Student: What is the target, and where does the binder meet it?

Tutor: It is a response regulator from Pseudomonadota, possibly just one domain of the protein. The binder is a nanobody, placed against a hydrophobic stretch of helix and the loops around it. Every structure and verdict on binding here is predicted, and none is measured.

Student: The target's sequence is: MAVKVMIVDDSFMMRMLIADVVKADPDLSVVGDADNGKTAMDRVAGFAPDVVLLDIEMPVMDGLETLKRLKLASRAKVIIVSSVAQVGSPQAMEARRLGAFDVIAKPSGAMSLDLKEKRGSEIVRAVRKAAGLPA

The starting nanobody is: EVQLVESGGGLVKPGGSLRLSCAASGFAVSTYAMFWFRQAPGKEREFVSAISKDGRIYYADSVKGRFTISRDNAKNSLYLQMNSLRAEDTAVYYCVTEDVSASGPRLYWGQGTLVTVSS

Computed backbone of the complex, before any changes:
């Protein structure tokens, strides 16, 4: 019923923040997470996500390598969520070349509600688009 | 050198209370996310509670309404007030902080303090 979302990010606090944003949408659910690309690859079949939110700067196996492997091993749409992926950046361009559905900025820890809602809305909108839901 | 030293664990009856403390050194508790994790015998470490550097607080569902995380910046310490304790709360409790850098975040763990909830 709900769209199944898996979160891959090496920061525990960031995984909690992103999960909070996703859970706020009743059409979305968080089915699992991973703190690195290798663990993500080990778990993706079991979680069977529809969408993976993937950080590109991780130890062990970086997100671009993880993206390549996910596109071979899973039907999930992959959205890159990154602190370094700005419009026109080499990382954003490479992620799109490798088949990422979208590339968006991470939510900030800023106190401003407007800033947090803006980033949260972008994540939810991207997930909904990837899943074929009204954005 | 980041150091975290937990204290306040012990034996308590079901329904009782304990207050855990974590003395931090090598960093200011106000500048990093701080966590409590726990590990029961034979189980994986599990998340209990967190406080972000900007003061946002999180709890695992199993402890909501019973546990309260707080920090004291002047004493450079993190606390966990545990009320209405149950047998399933028996575990070693760890104070944890997350240092986020360009090469990726790193978790720093204390040595832990044992909480035993038993009749």
């Amino acid at each position: 019923m709900a769209v199944k979302v898996m979160i891959v990010d090496d920061s525990f606090m960031m995984r909690m923040l992103i999960a909070d944003v996703v859970k706020a949408d009743p059409d979305l659910s968080v089915v699992g997470d991973a703190d690195n690309g290798k663990t993500a690859m080990d778990r993706v079949a079991g979680f069977a996500p529809d969408v993976v939110l993937l950080d590109i700067e991780m130890p062990v196996m970086d997100g671009l390598e993880t993206l390549k492997r996910l596109k071979l091993a899973s039907r999930a749409k992959v959205i890159i969520v990154s602190s370094v992926a700005q419009v026109g950046s080499p990382q954003a361009m490479e992620a799109r070349r490798l088949g990422a559905f979208d590339v968006i900025a991470k939510p900030s820890g800023a106190m401003s509600l407007d800033l947090k809602e803006k980033r949260g809305s972008e994540i939810v909108r991207a997930v909904r688009k990837a899943a074929g839901l009204p954005a | 050198e980041v150091q975290l030293v937990e204290s306040g664990g012990g034996l308590v009856k079901p329904g009782g209370s304990l207050r855990l403390s974590c003395a931090a050194s090598g960093f200011a508790v106000s500048t990093y996310a701080m966590f409590w994790f726990r590990q029961a015998p034979g189980k994986e470490r599990e998340f209990v509670s967190a406080i972000s550097k900007d003061g946002r607080i999180y709890y695992a569902d199993s402890v909501k309404g019973r546990f309260t995380i707080s920090r004291d910046n002047a004493k450079n310490s993190l606390y966990l007030q545990m009320n209405s304790l149950r047998a399933e709360d028996t575990a070693v409790y760890y104070c944890v902080t997350e240092d986020v850098s360009a090469s990726g975040p790193r978790l720093y763990w204390g040595q832990g303090t044992l909480v035993t909830v038993s009749s």

With each chain numbered sequentially, rather than by an antibody scheme, how do they fit together?

Tutor: The target's F12, M13 and M16 lie against a nanobody surface made of A33 and F35 in CDR1, framework residues F37 and F47, and A50, S52 and Y58 in CDR2. In CDR3, E98 hydrogen-bonds to target S11 and to the backbone of F12 and M13.

Student: What happens with A33R/I51V in the nanobody?

Tutor: This variant ranks worse, so the starting design remains the baseline, our best so far. A33 rests on target M13, while I51 in CDR2 has no consistent target contact. The variant cannot be placed with confidence. A long, charged arginine may fit poorly beside methionine, but either substitution could be responsible.

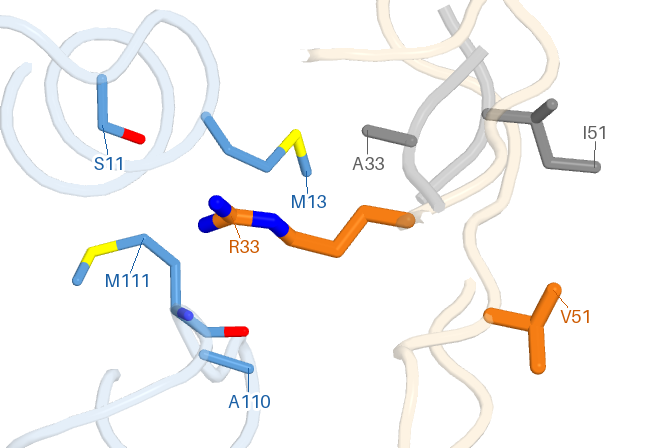
A33R/I51V near target S11, M13, A110 and M111, with old side chains in gray, new ones in orange and target residues in blue. Throughout, dashed lines are the polar contacts of just the one model drawn; some don't hold up in repeat predictions, and the text doesn't count them.

Student: How does R56W/P105A fare?

Tutor: It is more likely to bind, by the model, and becomes the baseline. In CDR2, R56 puts a positive charge near target K116, whereas W56 lies against S112, L113 and K116. In CDR3, A105 keeps proline's contacts with target D10 and S11 and adds a hydrogen bond from its backbone to D10. Relief of repulsion and the backbone NH that proline lacks could both help, though their shares are unknown.

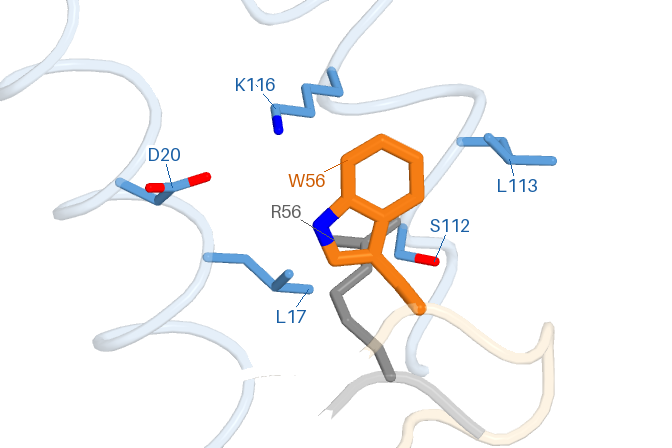
R56W with target L17, D20, S112, L113 and K116.

Student: What about F35R on that baseline?

Tutor: It ranks far worse and is dropped. F35 sits against target F12 and M13, and with arginine the model finds no reliable arrangement. Burying a charge among those nonpolar side chains is probably costly.

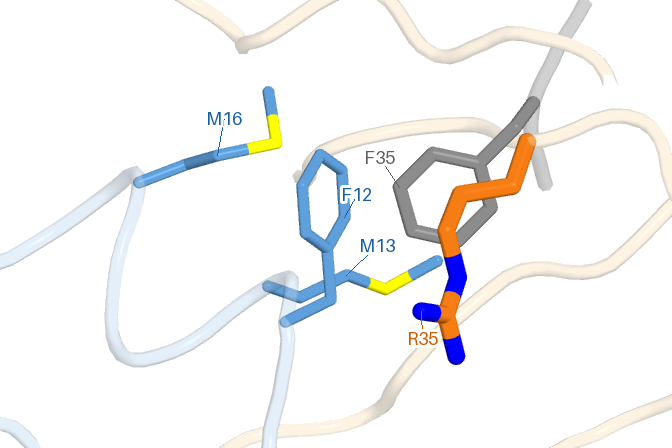
F35R beside target F12, M13 and M16.

Student: And W56E?

Tutor: By the model, that variant is less likely to bind, so W56 stays. Glutamate only grazes target S112 and L113 and loses tryptophan's contact with K116. An opposite charge near lysine sounds attractive, but broad packing seems to be worth more here.

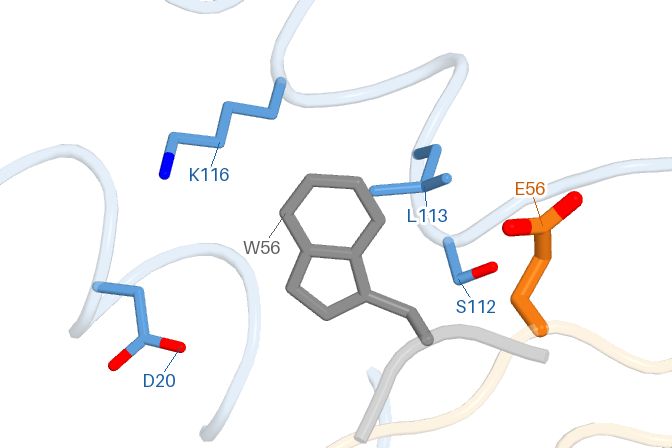
W56E with target D20, S112, L113 and K116.

Student: Where does D54I/A105H land?

Tutor: Far worse in the ranking, and neither substitution is kept. D54 in CDR2 brushes target M111 and S112, while A105 lies on D10 and S11 and bonds to D10 through its backbone. The variant has no dependable pose. Histidine might crowd that loop, or isoleucine might be unsuitable where a polar residue sat.

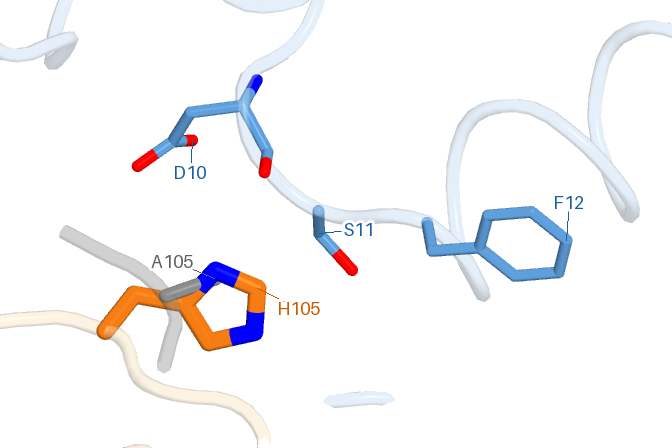
A105H near target D10, S11 and F12, with the variant laid onto the earlier design's pose.

Student: What does F35W do?

Tutor: It makes the nanobody much less likely to bind, by the model, and F35 stays. Phenylalanine's fit against target F12 and M13 gives way to an uncertain placement. Tryptophan is aromatic too, so its extra bulk is the likely problem.

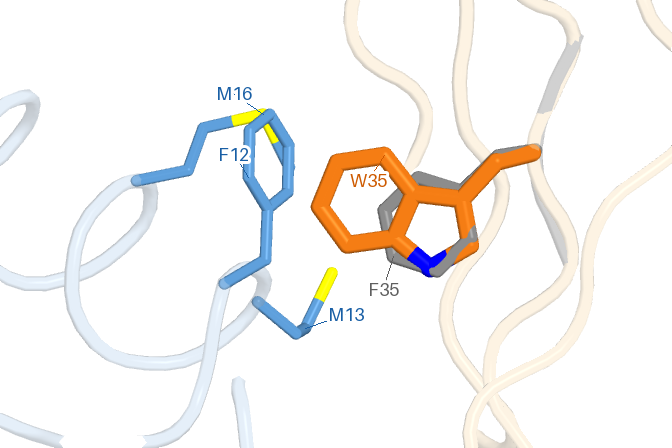
F35W superimposed on the earlier design's pose, with target F12, M13 and M16.

Student: How about A102K?

Tutor: The ranking is about the same, and the baseline keeps A102. Both alanine and lysine at this CDR3 position only skim target E57. No salt bridge appears, so having an opposite charge nearby does not guarantee a gain.

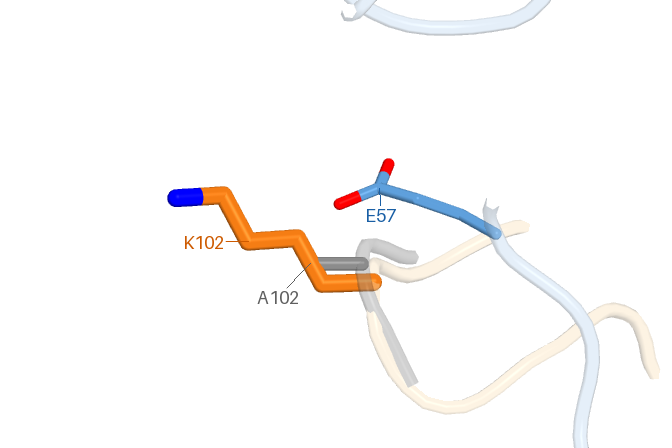
A102K beside target E57.

Student: What comes of D54F?

Tutor: This one ranks far worse, leaving D54 in place. Aspartate has only glancing contact with target M111 and S112, yet the variant cannot be positioned reliably. Those contacts do not explain so large a drop. Together with the variant containing D54I, it hints that hydrophobic side chains suit this position poorly.

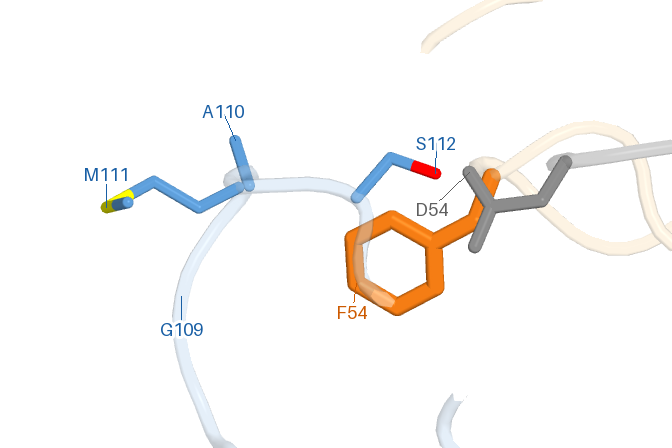
D54F with target G109, A110, M111 and S112.

Student: And E98D?

Tutor: By the model it is far less likely to bind, so E98 is retained. Glutamate lies against target S11 and F12, hydrogen-bonding to S11 and the F12 backbone. With aspartate, no convincing complex emerges. The charge is unchanged but the side chain is one carbon shorter, which suggests that reach matters.

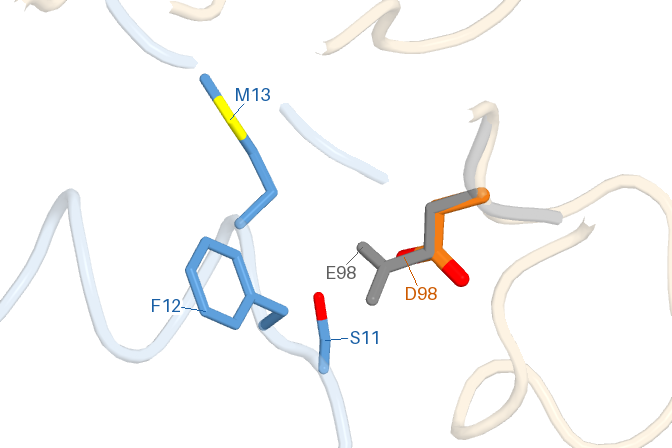
E98D laid onto the earlier design's pose, near target S11, F12 and M13.

Student: What is the result for F35T/Y58S?

Tutor: It ranks worse and is set aside. F35 covers target F12 and M13, and Y58 stretches along M13, M16, L17 and D20. With small polar residues replacing both rings, the pose is uncertain. Lost packing on the helix is a plausible cause, though it cannot be assigned to either position alone.

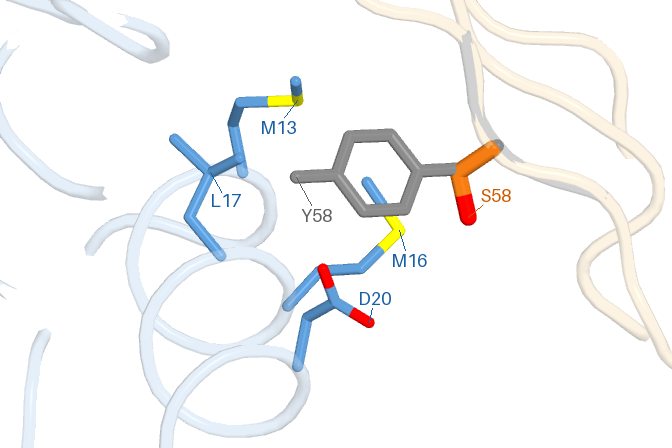
Y58S overlaid on the earlier design's pose, with target M13, M16, L17 and D20.

Student: How does G104Y compare?

Tutor: It ranks better, and Y104 joins the baseline. Glycine at this CDR3 position hardly reaches target D10, whereas tyrosine settles against the loop of E57, M58 and P59. Methionine and proline offer good surfaces for a ring, so the added packing probably helps. Elsewhere, nanobody D54 gains a hydrogen bond to the backbone of target L113.

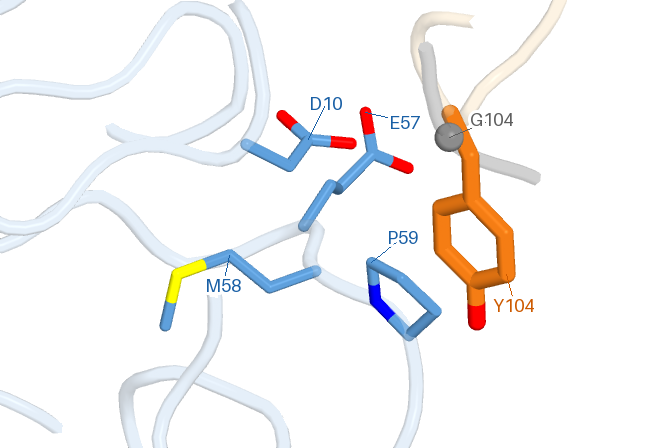
G104Y with target D10, E57, M58 and P59.

Student: What about F35L?

Tutor: The model rates it more likely to bind, and L35 is carried forward. Leucine touches target F12 and M13 just as phenylalanine does. Around it, nanobody A50 and E98 gain contact with target M13, and W56 with target S112, while S52 loses its contact with M13. A somewhat smaller side chain that is still hydrophobic may let the surfaces settle together more closely.

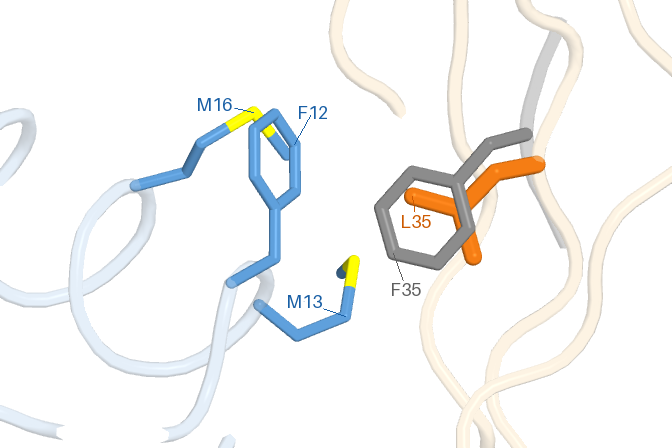
F35L against target F12, M13 and M16.

Student: Where does A33V/Y104F come out?

Tutor: It ranks worse, so A33 and Y104 remain. V33 keeps target M13 and adds M111, and F104 meets the same E57, M58 and P59 as tyrosine. However, nanobody L35 and E98 lose their packing against target M13, and S52 loses a hydrogen bond to target S112. Valine may push its neighbors away, or the tyrosine hydroxyl may matter; this pair cannot tell us which.

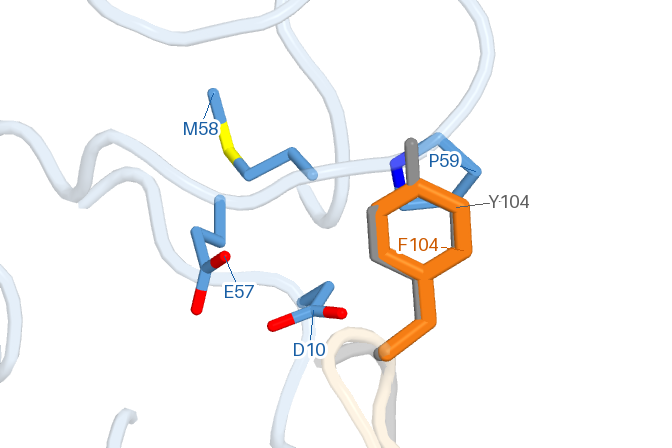
Y104F near target D10, E57, M58 and P59.

Student: And S103L?

Tutor: It is about as likely to bind, by the model, and S103 stays. Serine in CDR3 hydrogen-bonds to target E57, while leucine leans against that same residue. One interaction may roughly compensate for the other.

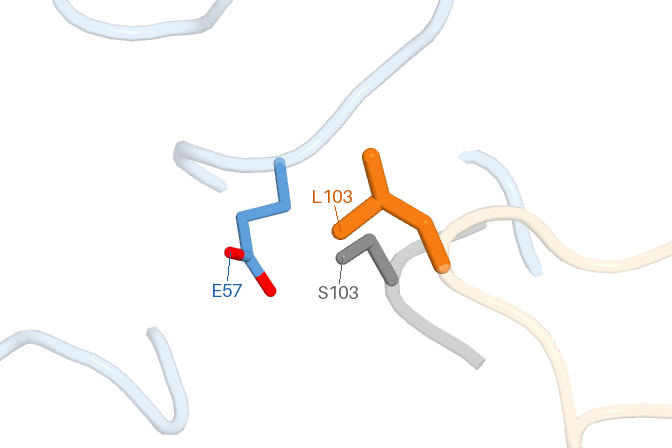
S103L next to target E57.

Student: What happens with S52G/S103D?

Tutor: That variant ranks worse and is not adopted. G52 gives up serine's hydrogen bond to target S112 and only brushes M13. D103 replaces the bond to target E57 with a negative charge close to that glutamate. Nanobody Y58 also loses contact with target M13. Repulsion and lost hydrogen bonds could both contribute.

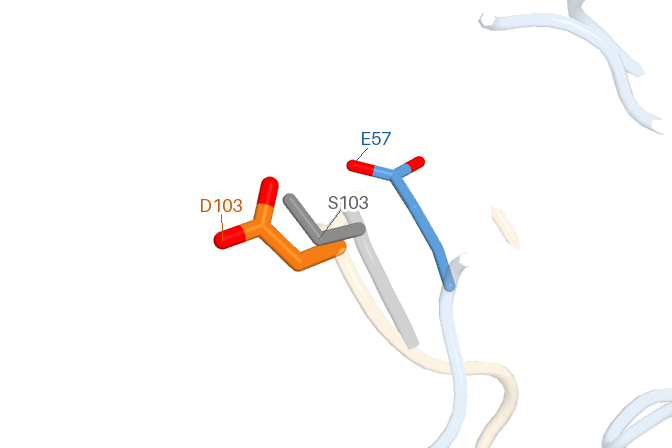
S103D beside target E57.

Student: How does Y104G fare?

Tutor: By the model it is less likely to bind, so tyrosine is kept. Glycine abandons target E57, M58 and P59 for a faint touch on D10. Target S112 loses its hydrogen bond with nanobody S52 and its packing with W56, although it gains contact with D54. This reversal supports the value of Y104, now with L35 present.

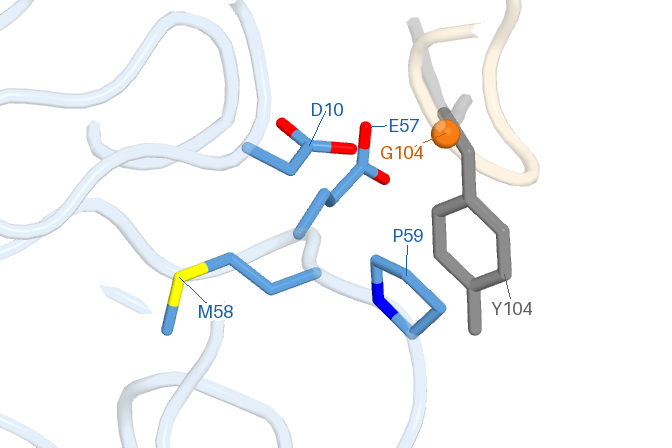
Y104G with target D10, E57, M58 and P59.

Student: What does L35V do?

Tutor: It ranks far worse, and leucine stays. Valine still meets target F12 but no longer reaches M13. Taken with the other variants at this position, that suggests a narrow preference for a nonpolar side chain long enough to span both residues, without tryptophan's bulk.

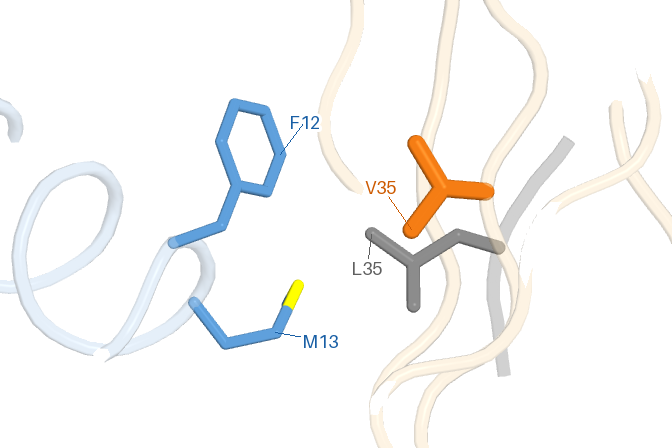
L35V against target F12 and M13.

Student: And E98I?

Tutor: The model makes it far less likely to bind, so the baseline stands. E98 lies against target S11, F12 and M13, with hydrogen bonds to S11 and the backbone of the other two. Isoleucine's side chain cannot form those bonds, and the variant has no trustworthy placement. Alongside E98D, this suggests that both the carboxylate and its reach count, probably because backbone NH groups at the start of a helix need an acceptor.

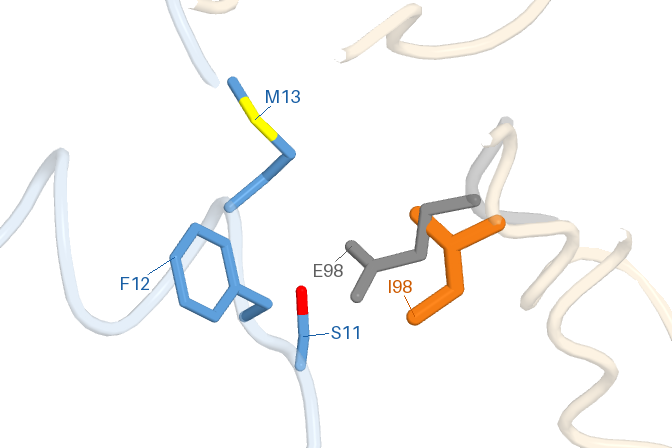
E98I laid onto the earlier design's pose, with target S11, F12 and M13.

Student: Which design is best overall?

Tutor: The one carrying F35L/R56W/G104Y/P105A. It ranks far better than the start, and its predicted interface is moderately confident. Its sequence is: EVQLVESGGGLVKPGGSLRLSCAASGFAVSTYAMLWFRQAPGKEREFVSAISKDGWIYYADSVKGRFTISRDNAKNSLYLQMNSLRAEDTAVYYCVTEDVSASYARLYWGQGTLVTVSS

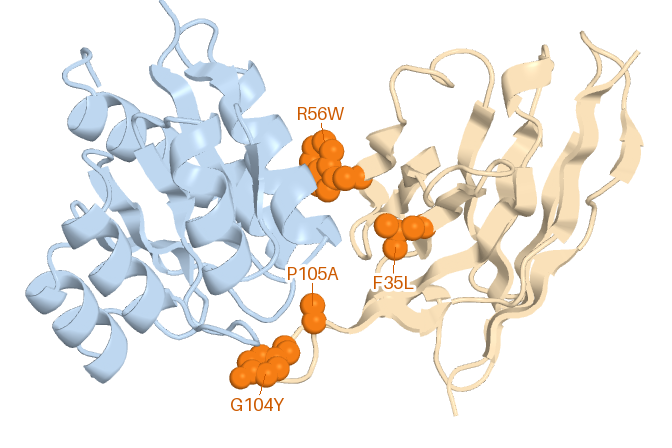
The whole final complex, with the target in pale blue, the nanobody in pale orange and the side chains that differ from the start as orange spheres.

Student: So what does this target want from a binder?

Tutor: The predictions favor a closely fitted hydrophobic surface around target F12, M13 and M16, supplied by nanobody A33, L35, F37, F47, A50 and Y58. Leucine is the best of the residues tried at 35. Beside that surface, they favor glutamate at 98, bonding to target S11 and the helix backbone.

Around the edge, they favor tyrosine at 104 against target E57, M58 and P59, and tryptophan at 56 against target S112 and K116, paired with alanine at 105, whose backbone bonds to target D10. Nanobody S52 and D54 add hydrogen bonds to target S112, and K53 to the backbone of target G109. Positions 102 and 103 appear to allow some variation.

They disfavor charged, oversized or short side chains at 35, a shorter or nonpolar one at 98, bulky hydrophobic residues at 54 and glutamate at 56. Like charges next to target K116 or E57 also look best avoided, though that evidence comes only from paired substitutions.